# Shaping a minibinder for a semialdehyde dehydrogenase NAD-binding domain

The target is a semialdehyde dehydrogenase NAD-binding domain-containing protein from Leotiomycetes.

Target sequence: MTSVALVGATGLVGSQLLATLLSHPSISSVHSLSRRQPTGTSPKLQPLVSSETAQWSTQLSSIAPPPSIFFSALGTTRGAAGSFEAQRLIDYDLNLALAQAAKASGVKVYVLVSSGGANPHSVLGYPKMKGELEEAVKALDFEHTVILRPGLLVGDRQESRPAEFVVRKIAGFAGALSNGLKDFWAQDDDVVGRAAVSAGLQALEGKGPKVSVVGQSDIVRLGRTEWKA

Starting binder: ESLEEIERVRKDVLLIYRLLKVEQKELVKEGYSPSEVVDILEEAVDIIEERLQGSAIYLELFMEYRDEFMEEVRREMAELAKQ

Every structure and binding effect described here is a computational prediction, not a measurement.

## The target's 160s and the binder's amino terminus

The first design combines E23H, Y32F and I40Y, and the prediction is unfavorable. Binder Glu23 forms a salt bridge with target Lys169; histidine loses it, along with the contact to target Ile170. Binder Phe32 no longer rests steadily on target Pro162, and binder Tyr40 gives up target Ala163. Any of these losses could matter, and the starting binder remains the parent.

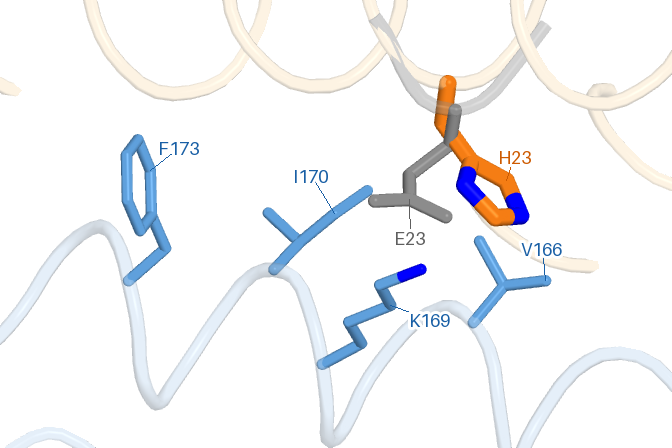
E23H beside target Val166, Lys169 and Ile170, with the old side chain gray, the new one orange and target residues blue. Only one of the repeated predictions is pictured each time, with dashes for its possible hydrogen bonds; a bond that most other predictions lack is treated as absent in the text.

E1F with S55L probably impairs predicted binding. Binder Glu1 hydrogen-bonds to target Asn119, Ser122 and the Val123 backbone, whereas phenylalanine merely leans on Ser122. Leu55, in a binder loop, adds contact with target Gly151. The lost hydrogen bonds are a plausible cause, though neither swap is tested alone.

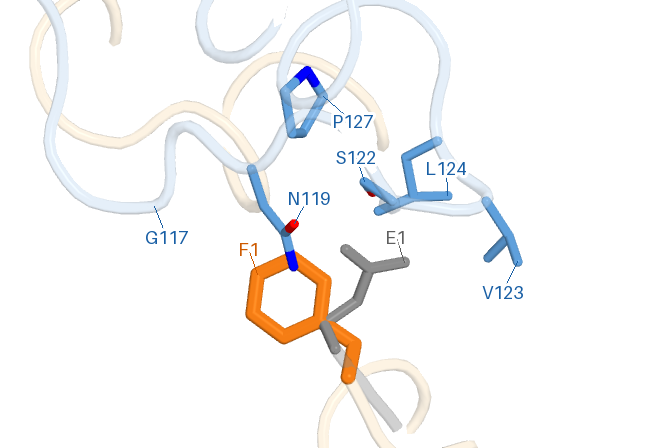
E1F near target Asn119, Ser122 and Val123.

## The binder's second helix and the start of its third

Introduced into this binder, R51K is predicted to be a neutral change. Lysine loses the arginine's salt bridge to target Glu164, but keeps the backbone hydrogen bond with target Leu153 and the packing on target Trp185. That bridge appears dispensable. The parent is retained.

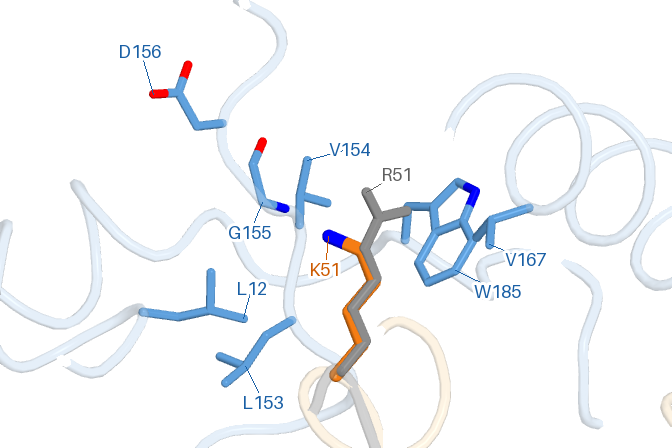
R51K among target Leu153, Gly155 and Trp185.

For E43D with A56I, the prediction is strongly unfavorable. The shorter binder Asp43 loses the salt bridge to target Arg161. Binder Ala56 nestles against target Tyr126 and Pro127; isoleucine extends to target Lys130 and loses the backbone hydrogen bond to target Ser115. A branched side chain may be too bulky so near the target's backbone.

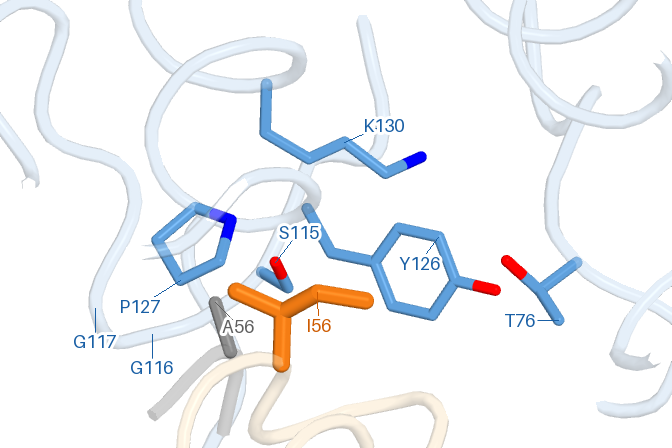
A56I beside target Ser115, Tyr126, Pro127 and Lys130.

Together, I47V, I48V and E60T are expected to weaken binding. Binder Val47 loses target Ala163 and Glu164, and binder Val48 only grazes target Val167. In the binder's third helix, Thr60 lacks the glutamate's salt bridge to target Arg78 and its hydrogen bond to the target Tyr126 backbone. All three swaps thin the interface, so their effects cannot be separated.

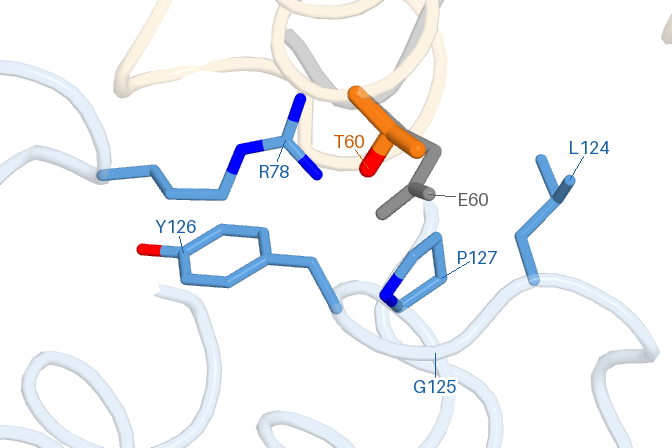
E60T near target Arg78, Leu124, Tyr126 and Pro127.

In this binder, Q53L with G54S is a neutral change for predicted binding. Leucine replaces a hydrogen bond to the target Thr76 backbone with packing on that residue. Serine gains a hydrogen bond to the target Gly151 backbone, but backbone bonds from binder position 54 to target Ser115 and binder Arg51 to target Leu153 disappear. Gains and losses may cancel, and neither swap is kept.

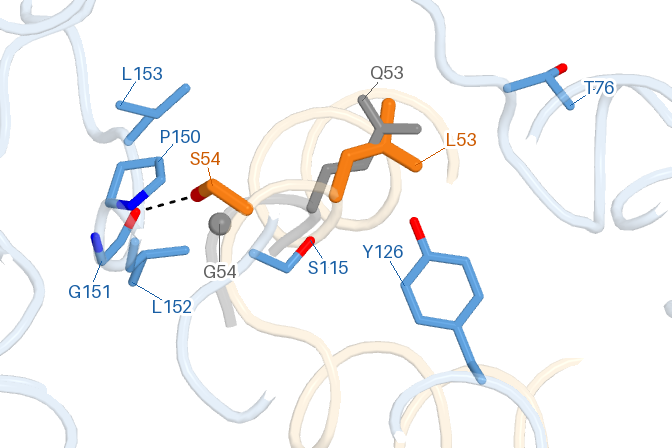
Q53L and G54S among target Thr76, Ser115, Gly151 and Leu153.

The prediction for L52G with A56L is strongly unfavorable. The bound arrangement is too uncertain to read contacts from. Glycine removes the side chain that lies on target Phe184 and may loosen the helix, while leucine adds bulk at binder position 56. Both designs that enlarge Ala56 fare badly, which suggests crowding, although each carries another swap.

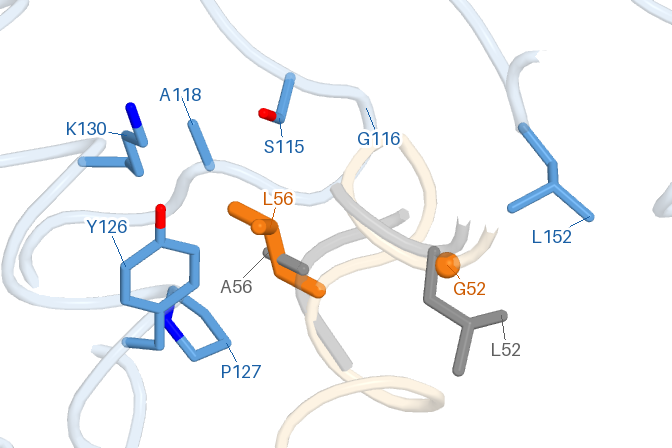
A56L and L52G with target Ser115, Tyr126, Pro127 and Leu152.

I6K with E49R probably impairs predicted binding severely. In the parent, binder Ile6 packs on target Leu124, and binder Glu49 hydrogen-bonds to the backbone of target Arg78 and Gly79. Neither new residue holds a steady contact, and the binder shifts position. Lysine suits a hydrophobic patch poorly, and arginine cannot accept hydrogen bonds as a carboxylate does, so either could be responsible.

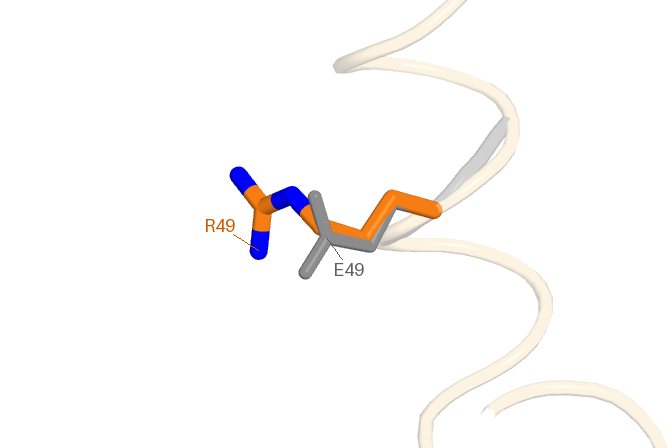
E49R, with the old binder laid onto the new pose and no target residue close enough to draw.

Introduced together, E43D and L52I are predicted to be neutral, and the parent stands. This time binder Asp43 keeps the salt bridge to target Arg161. Binder Ile52 preserves the contact with target Phe184 and adds target Leu152. Because aspartate is tolerated here, A56I becomes the likelier cause of the earlier large setback with E43D.

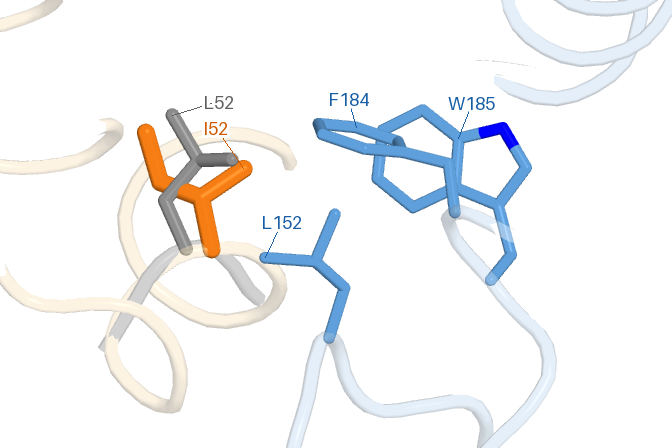
L52I beside target Leu152, Phe184 and Trp185.

## The binder's first helix

For I6Y, L19R and I40L, the prediction is unfavorable. Binder Tyr6 and Leu40 keep the contacts of the residues they replace. Binder Leu19, however, covers target Ile170, Phe173 and Ala174, and arginine retains only Phe173. A charge on this nonpolar surface is the most evident suspect, though the swap is not isolated.

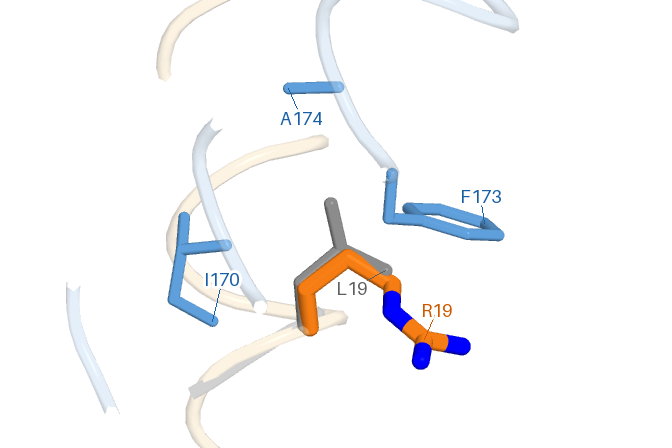
L19R against target Ile170, Phe173 and Ala174.

## The loops around target Thr76, Tyr126 and Leu152

E60D probably improves binding, according to the model. Aspartate gives up the salt bridge to target Arg78, but hydrogen-bonds to the backbone of target Gly125 as well as Tyr126. Nearby, binder Met63 gains contacts with target Gln87 and Tyr126. The shorter arm seems to place the carboxylate well at the start of the target helix, where backbone NH groups welcome a negative charge. Threonine, also short, offers no such charge. This design becomes the parent.

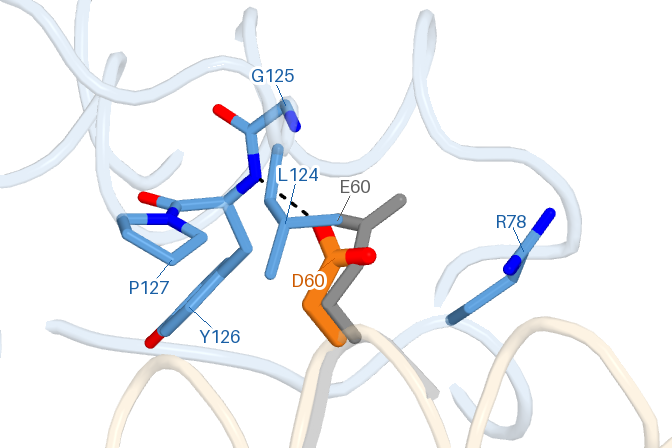
E60D near target Arg78, Gly125 and Tyr126.

Added to the new parent, D12E, L52M and Q53M are a predicted improvement for binding. Binder Glu12 loses the aspartate's hydrogen bond to target Ser178. Binder Met52 spans target Leu152 and Phe184, while binder Met53 trades a hydrogen bond for packing on target Gly75 and Thr76. Flexible nonpolar chains may fit these loops well, but no swap earns individual credit. All three pass into the next parent.

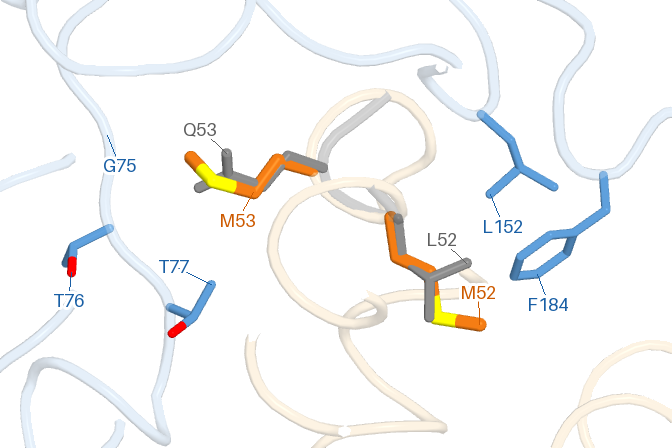
L52M and Q53M with target Gly75, Thr76, Leu152 and Phe184.

For S55N, the prediction is no effect. Asparagine rests on target Leu152 just as serine does, and neighboring contacts change only modestly. The larger side chain appears to add little, so the parent keeps Ser55.

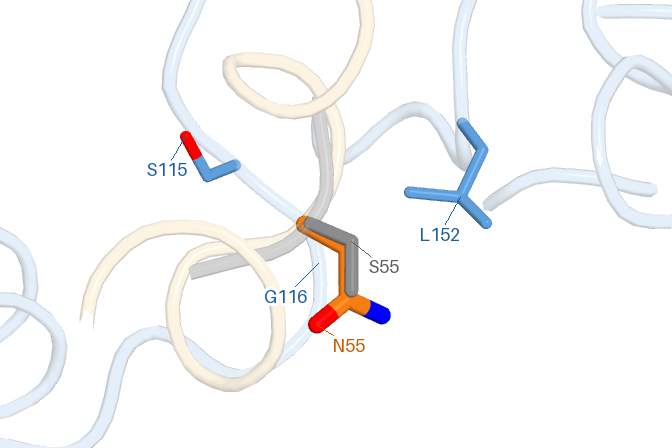
S55N beside target Ser115, Gly116 and Leu152.

## The edges at target Ser178 and Arg78

E12D with M63S is expected to improve binding. Returning to aspartate restores the binder's hydrogen bond to target Ser178. Binder Ser63 still touches target Arg78 but gives up the methionine's contacts with target Gln87 and Tyr126. The restored bond may help; the contacts do not explain any benefit from serine. This design becomes the parent.

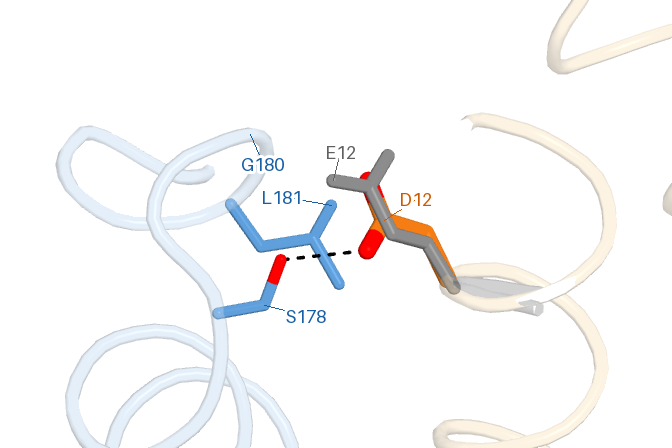
E12D near target Ser178, Gly180 and Leu181.

Introduced into this parent, S63D is predicted to be a neutral change. Like serine, aspartate touches target Arg78, and despite their opposite charges no salt bridge forms. The parent keeps Ser63.

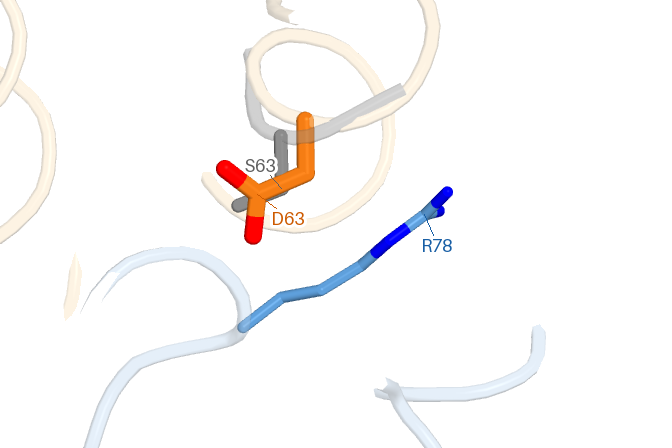
S63D beside target Arg78.

## What the target asks of a binder

The best design carries L52M, Q53M, E60D and M63S. Its predicted binding is far better than that of the starting binder, and its interface is modelled with confidence.

Final binder: ESLEEIERVRKDVLLIYRLLKVEQKELVKEGYSPSEVVDILEEAVDIIEERMMGSAIYLDLFSEYRDEFMEEVRREMAELAKQ

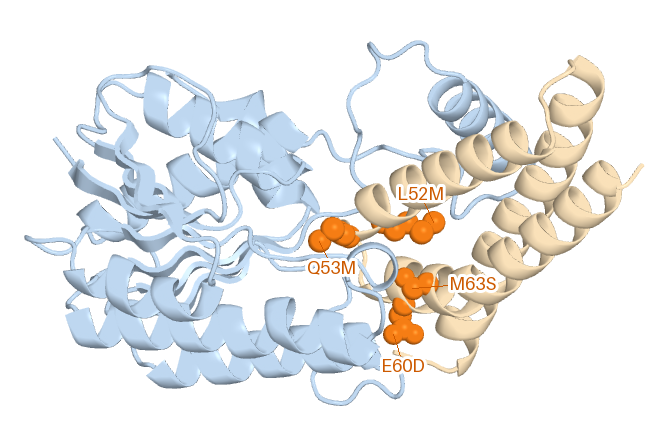
The final complex, with the target pale blue, the binder pale orange and side chains that differ from the start as orange spheres.

The predictions favor a binder that lies close against the target's loops. Binder positions 51, 53, 54 and 56 make backbone hydrogen bonds to target Leu153, Ser115 and Gly116, and position 56 appears to need a residue as small as alanine. The clearest single preference is for aspartate at binder position 60, facing the backbone of target Gly125 and Tyr126.

Around this center, the favored designs keep nonpolar binder side chains: Ile6 on target Leu124, Leu19 on target Ile170 and Phe173, Ile47 and Ile48 on target Val167, and methionines at 52 and 53 on target Phe184 and Thr76. They also keep binder carboxylates at 1, 12, 23, 43 and 49, facing target Asn119, Ser178, Lys169, Arg161 and the Thr77 loop, respectively. Binder positions 55 and 63 tolerate some polar alternatives, and 51 accepts lysine.

The predictions argue against bulk at binder position 56, glycine at 52, positive charge at 6, 19 or 49, and trimming the isoleucines at 47 and 48. They also discourage removing the carboxylates at 1, 23 and 60. These warnings come from combined swaps, so each is an inference.